# Designing a minibinder for a strand edge of Ctc/L25/TL5

The surface covered by this binder is an exposed strand edge, flanked by polar loops and a small hydrophobic patch. It belongs to the ribosomal 5S rRNA E-loop-binding protein Ctc/L25/TL5 from Paenibacillus. All structures and binding outcomes here are computer predictions, not measurements.

Target sequence: MMQHFQAVTRNSENRGALRQLRKEGRLPCVLLHKGTSVNLHLDEKKFSMWVRDTTSSQLELSFDGADSITATVKEIQRHPVTNDIVHADLLRM

Starting binder, 76 residues: MSEELEREVEEKAAEVKPGKTYTLIVRDRRTGNAMFMDVTAENREEAVEGIKELLRALIRAGVFNPETAEVELVER

Computed backbone of the complex, before any changes:
């Protein structure tokens, strides 16, 4: 069964906004497809627990519409001291 | 519906000149949602196809509304 995440697009790329998102428990991500990208965020704790417990890299992203987007985790960036996930690259399938 | 927006993507991509790099941006004016692609004369056809594919998926997902989305081309 594929895990579902509520995704919210993010418009700001400045470092202060990213730091604030992380303080609010949101994980900055990018959704990639053939060189195009969309910035988004999702629940960090849910994502981290899913990564720890899952044998699959596939997930569903739900926004405001009827359809979700299937993606795979392409890359995860972790804090070198705490090992917390700080960013994820998601590849549209 | 999305056919008009996809045509705008094609038209903007056609403005790309050799020797320069551009960012093609699709932005929804109502929400501020945006998607980005670096475009050059060398990758133009591939970039347009990738943009269209993701744009279609994002419209179905509710991220973009074709009626409020616009295409911009910005030289870098």
């Amino acid at each position: 069964m594929m895990q579902h995440f509520q995704a919210v697009t993010r418009n700001s790329e400045n470092r202060g906004a990213l730091r604030q998102l992380r303080k609010e428990g949101r994980l900055p991500c990018v959704l990639l497809h053939k060189g195009t990208s969309v910035n988004l965020h999702l629940d960090e704790k849910k994502f981290s627990m899913w990564v720890r417990d899952t044998t699959s890299s596939q997930l569903e992203l739900s926004f405001d519409g009827a359809d979700s987007i299937t993606a795979t985790v392409k890359e995860i960036q972790r804090h070198p001291v705490t090992n917390d996930i700080v960013h994820a690259d998601l590849l549209r399938m | 519906m999305s056919e008009e927006l996809e045509r705008e993507v094609e038209e903007k991509a056609a403005e790309v000149k050799p020797g320069k790099t551009y960012t093609l941006i699709v932005r929804d004016r109502r929400t501020g949602n945006a998607m980005f692609m670096d475009v050059t004369a060398e990758n133009r056809e591939e970039a347009v196809e990738g943009i269209k594919e993701l744009l279609r998926a994002l419209i179905r997902a509710g991220v973009f509304n074709p009626e409020t989305a616009e295409v911009e081309l910005v030289e870098r």

The binder's second strand lies along the edge, with its F36 backbone hydrogen-bonded to that of target S37. Its second helix reaches from target H33 and K34 to target D67 and I69, and the following loop touches target T9 and F63.

Each design edits the current lead, the best binder so far, which is initially the starting sequence. Residues belong to the binder unless marked as the target's.

## The helix face and the paired strand

The first design is E53→S + L54→I + L58→V, all in the helix. E53 hydrogen-bonds to target H33 and forms a salt bridge with target K34, L54 rests on target H33 and T36, and L58 meets target I69. The modelled interaction gets much weaker, with no reliable placement of the binder. Losing a charge pair may contribute, as may introducing beta-branched side chains, which suit helices less well than leucine.

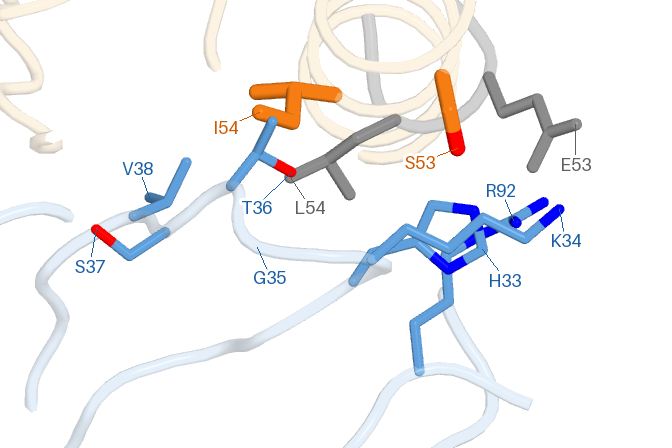
Overlay of E53→S + L54→I near target H33, K34 and T36, with old side chains gray, new ones orange and target residues blue. These views use one predicted model apiece and draw its polar contacts as dashes; a bond that most other predictions lack is treated as absent in the text.

On the strand comes M35→V + F36→E + D38→N. M35 lies against target T36, F36 pairs with target S37, and D38 has no lasting partner. This is a far better predicted binder, and it becomes the current lead.

The strand changes register, meaning that different residues face each other. N38 now pairs with target S37 and T40 with target G35, while A34 and E36 make backbone hydrogen bonds to target N11. V35 only grazes the surface. The longer run of hydrogen bonds plausibly explains the gain, though no single edit can be credited.

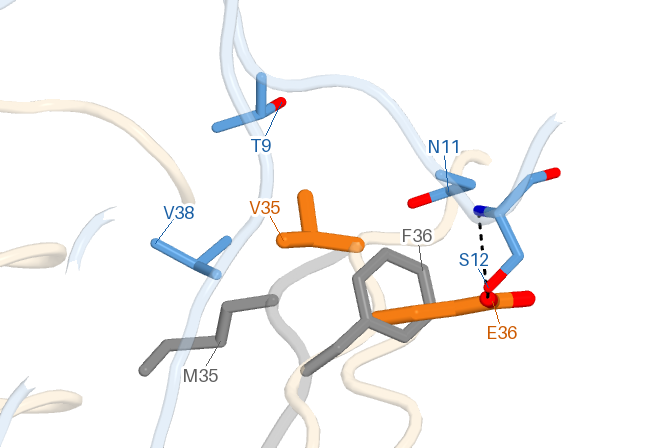
Overlay of M35→V + F36→E beside target T9, N11, S12 and V38.

M37→R + E46→L + L54→F spans strand and helix. M37 contacts target V38, E46 brushes target K34, and L54 covers target H33, T36 and S37. The result is a much poorer predicted binder without a dependable pose. A charge at 37 or a rigid ring at 54 may fit badly where flexible nonpolar chains sat.

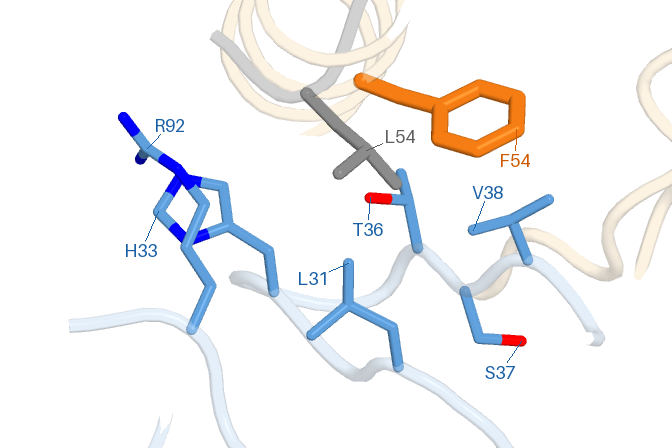
Overlay of L54→F among target H33, T36, S37 and V38.

V39→A + V63→A trims a strand valine that touches target T36 and a loop valine that touches target T9 and F63. The modelled interaction weakens sharply. The alanines still reach target T36 and F63, but position 63 loses target T9, and E49 loses a salt bridge to target K34. Thinner hydrophobic packing is a possible cause.

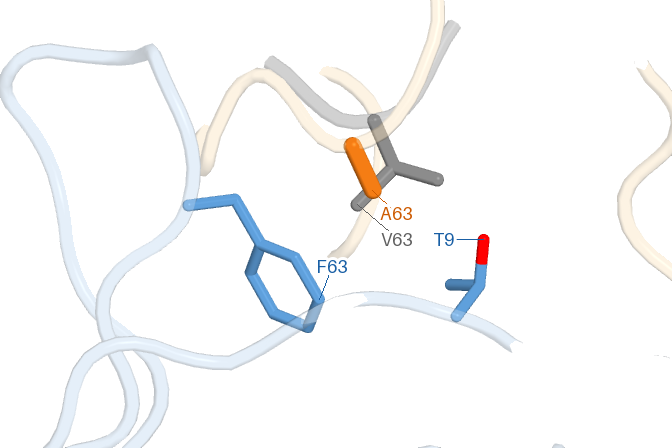
V63→A beside target T9 and F63.

## The two ends of the helix

In L54→M + A61→L + G62→N, the leucine covering target H33, T36 and S37 changes along with the helix tip. There, A61 touches target F63 and I69 and bonds backbone to backbone with target D64 and G65, which G62 skims. This design is a poorer predicted binder. M54 reaches target L31 and V38, but L61 loses the backbone bonds and N62 finds no stable partner. Extra bulk may hold the tip away from the target loop.

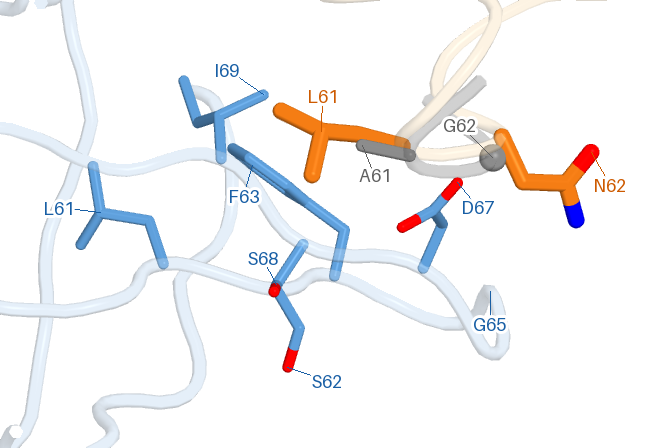
A61→L + G62→N near target F63, G65, S68 and I69.

A41→V + G50→D alters a strand alanine with no regular target contact and a helix glycine that lightly touches target H33, K34 and T36. The modelled interaction gets stronger, and both edits join the current lead. V41 stays off the interface, while D50 leans on target K34 and hydrogen-bonds to the backbone of target G35. An acid beside lysine is an attractive explanation, although valine could also help by favoring the strand conformation.

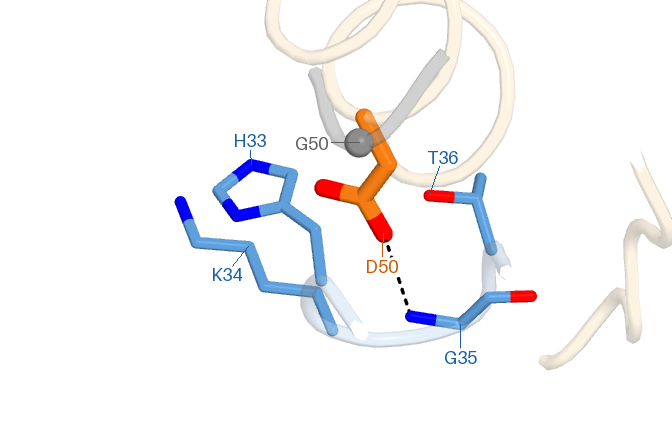
G50→D beside target H33, K34, G35 and T36.

Next is M37→F + A61→G. The strand's M37 now sits on target T36 and V38, while A61 holds target D64, G65 and I69 at the helix tip. The pair gives a far poorer predicted binder, whose position is uncertain. Glycine may loosen the helix and give up packing, or phenylalanine may crowd the paired strands.

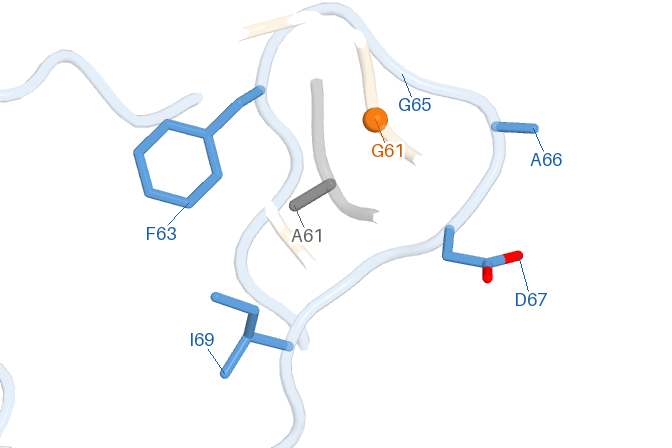
Overlay of A61→G near target F63, G65 and I69.

A57→E + V63→Y replaces a helix alanine lying against target I69 and R92, and the loop valine on target F63. The modelled interaction becomes much weaker. E57 gains a salt bridge to target R92, and Y63 reaches target V38 and the backbone of target N39. However, the binder shifts, and A34 and E36 let go of target N11. New contacts apparently need not repay the cost of disturbing existing ones.

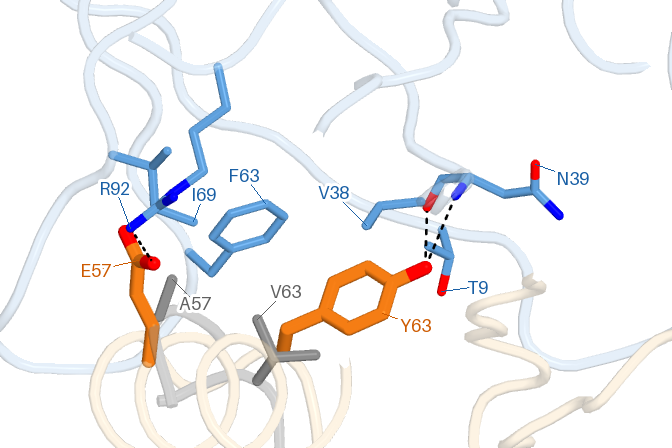
A57→E + V63→Y with target V38, N39, F63 and R92.

## Along the strand edge

E36→L + I51→Q + E53→S changes one strand and two helix positions. E36 hydrogen-bonds to target N11 and S12, I51 grazes target T36, and E53 engages target H33 and K34. A much poorer predicted binder results, with no trustworthy pose. Removing polar anchors from two separate parts of the interface is a likely reason.

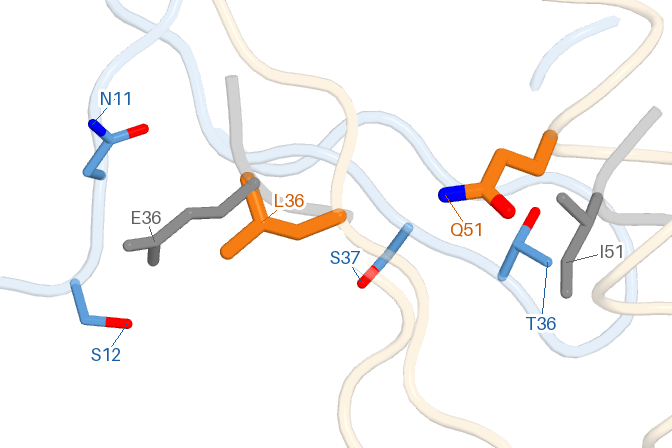
Overlay of E36→L + I51→Q near target N11, S12 and T36.

M1→S + I51→L changes the first residue, which has no steady partner on the target, and the helix isoleucine at the fringe of target T36. The modelled interaction is essentially unchanged, and neither edit is kept. L51 settles against target T36, but M37 loses its packing and D50 its bond to target G35. These changes may roughly cancel.

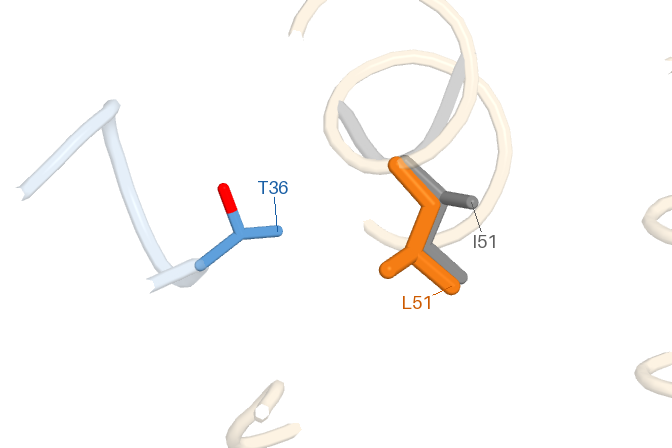
I51→L beside target T36.

M37→F + N38→D + A61→G involves the methionine on target T36 and V38, the asparagine paired with target S37, and the alanine bonded to target D64 and G65. The modelled interaction is far weaker, and the binder cannot be placed reliably. Since the edits at 37 and 61 already did this together, the design says little about aspartate at 38.

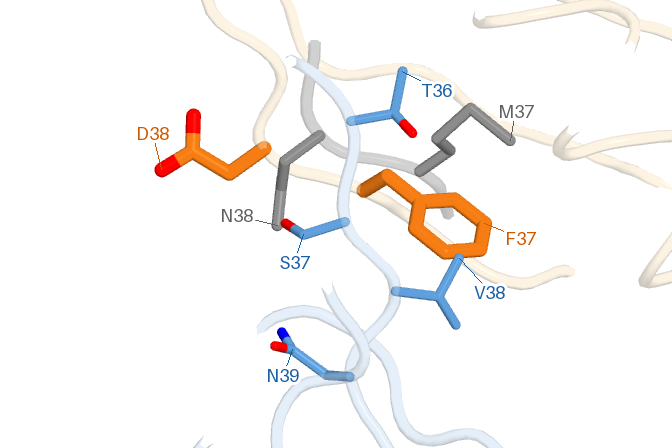
Overlay of M37→F + N38→D along target T36, S37 and V38.

M37→Q + T40→Q stays within the strand, where M37 covers target T36 and V38 and T40 pairs with target G35. This is a much poorer predicted binder, lacking a well-defined pose. Glutamine is about as long as methionine but polar, so it may suit the target valine less well. Losing threonine's preference for strands could also matter.

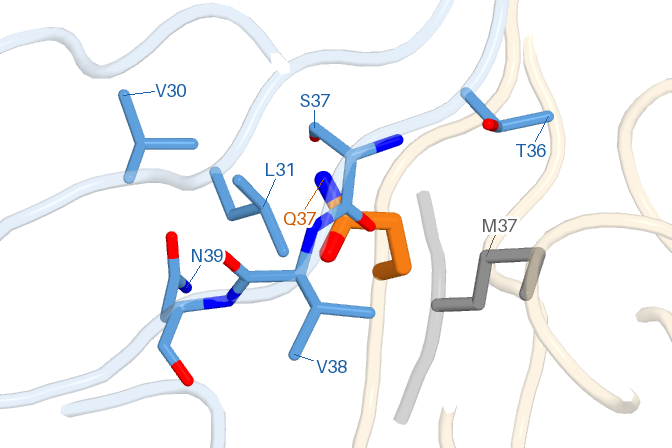
Overlay of M37→Q facing target T36, S37 and V38.

With N38→Y + L58→F, aromatic rings replace the strand partner of target S37 and a helix leucine just within reach of target V38 and I69. The modelled interaction gets substantially weaker. F58 packs against both hydrophobic residues, but Y38 loses the backbone pairing, and M37 and V39 leave target T36. Closer helix packing seems unable to compensate for a loosened strand.

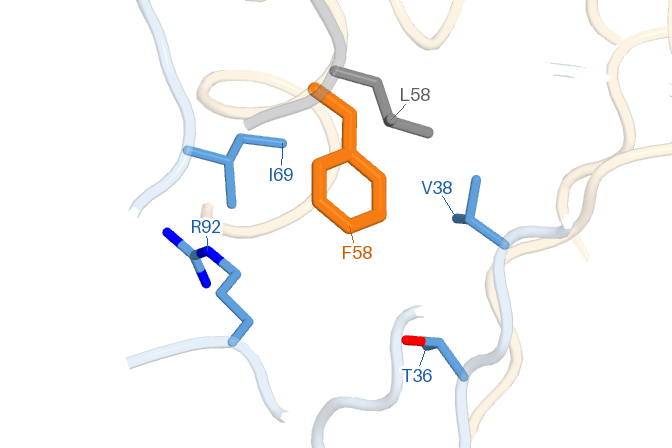
L58→F near target T36, V38, I69 and R92.

## The flanking loops and charged rim

A34→F + A57→D replaces a strand alanine whose backbone bonds to target N11 and the helix alanine against target I69 and R92. The modelled interaction stays about level, so the current lead stands. F34 keeps the bond and adds packing on target N11, while D57 keeps its contacts and adds a salt bridge to target R92. Lost contacts with target G35 and T36, or the cost of stripping water from the charges, may offset these gains.

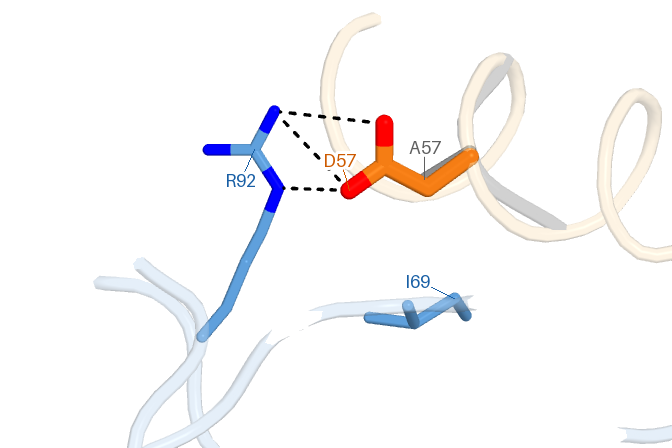
A57→D beside target I69 and R92.

N38→T + R60→Y + A61→Y edits the strand partner of target S37 and the helix tip, where R60 touches target D67 and A61 meets target D64, G65 and I69. It makes a far poorer predicted binder with no convincing placement. Crowding at 61 would agree with the earlier leucine design, although neither design isolates that position.

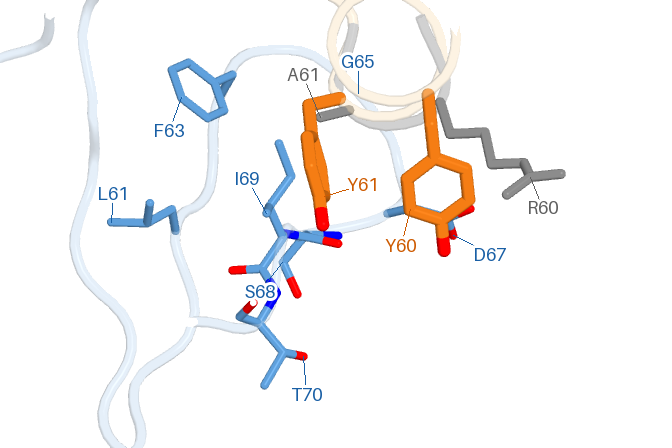
Overlay of R60→Y + A61→Y near target F63, G65, D67 and I69.

In A34→L + V39→L + E53→Y, the outgoing strand residues contact target N11 and T36 respectively, and the helix glutamate holds target H33 and K34. The modelled interaction weakens greatly, leaving the pose unresolved. Position 34 has already accommodated a large residue, so suspicion falls more on the lost charge at 53 or the altered shape at 39.

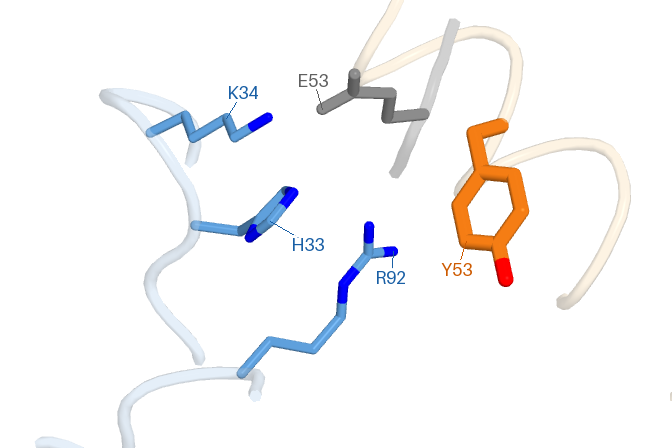
Overlay of E53→Y beside target H33, K34 and R92.

V35→L + N38→E + R60→K changes a strand valine skimming target T9 and N11, the asparagine paired with target S37, and the helix arginine on target D67. The design is a much poorer predicted binder. K60 retains its contact, but E38 disengages, the bonds to target N11 disappear, and E36 pairs with target S37. This return to the starting register probably accounts for the loss.

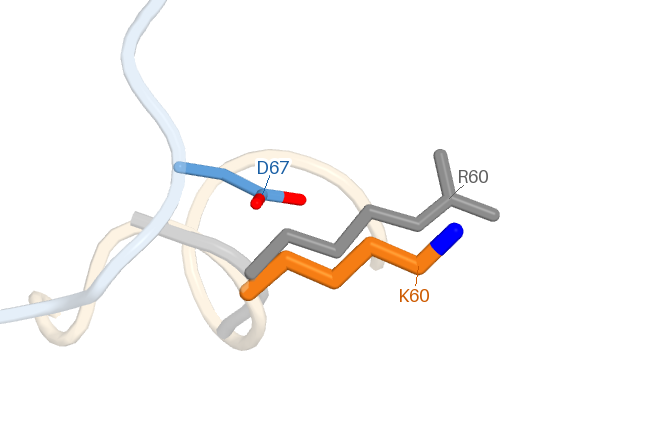
R60→K beside target D67.

## The interface as a whole

The best design carries M35→V + F36→E + D38→N + A41→V + G50→D and is a far better predicted binder than the start, with a confidently modelled interface.

Final sequence: MSEELEREVEEKAAEVKPGKTYTLIVRDRRTGNAVEMNVTVENREEAVEDIKELLRALIRAGVFNPETAEVELVER

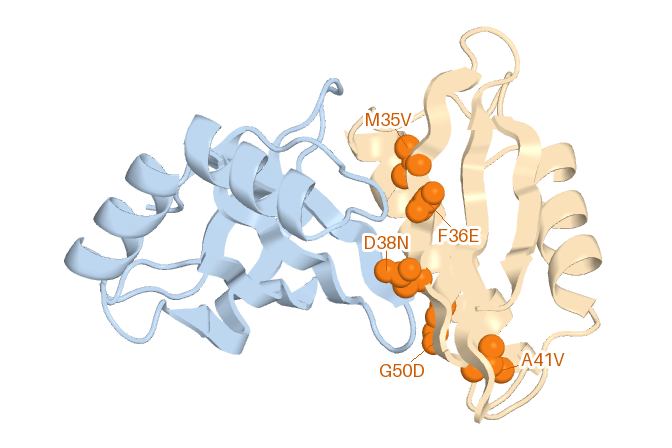
The final complex, with the target pale blue, the binder pale orange and side chains that differ from the start as orange spheres.

The predictions favor a binder strand in a particular register: N38 paired with target S37, T40 with target G35, and A34 and E36 bonded to target N11, with the glutamate also reaching target S12. Nonpolar M37 and V39 cover target T36, and M37 extends to target V38.

On the helix, they favor acids at 50 and 53 near target K34, leucine at 54 over target H33 and T36, and alanine at 61, where the backbone meets target D64 and G65. A57, R60 and the loop's V63 complete the contact with target I69, D67 and F63.

Because edits came in groups, these preferences are inferences. There appears to be room for phenylalanine at 34, leucine at 51 and aspartate at 57. The predictions argue against polar residues at 37, replacing N38 or E53, and resizing 61 or 63. Above all, they disfavor gaining a side-chain contact at the expense of the backbone hydrogen bonds.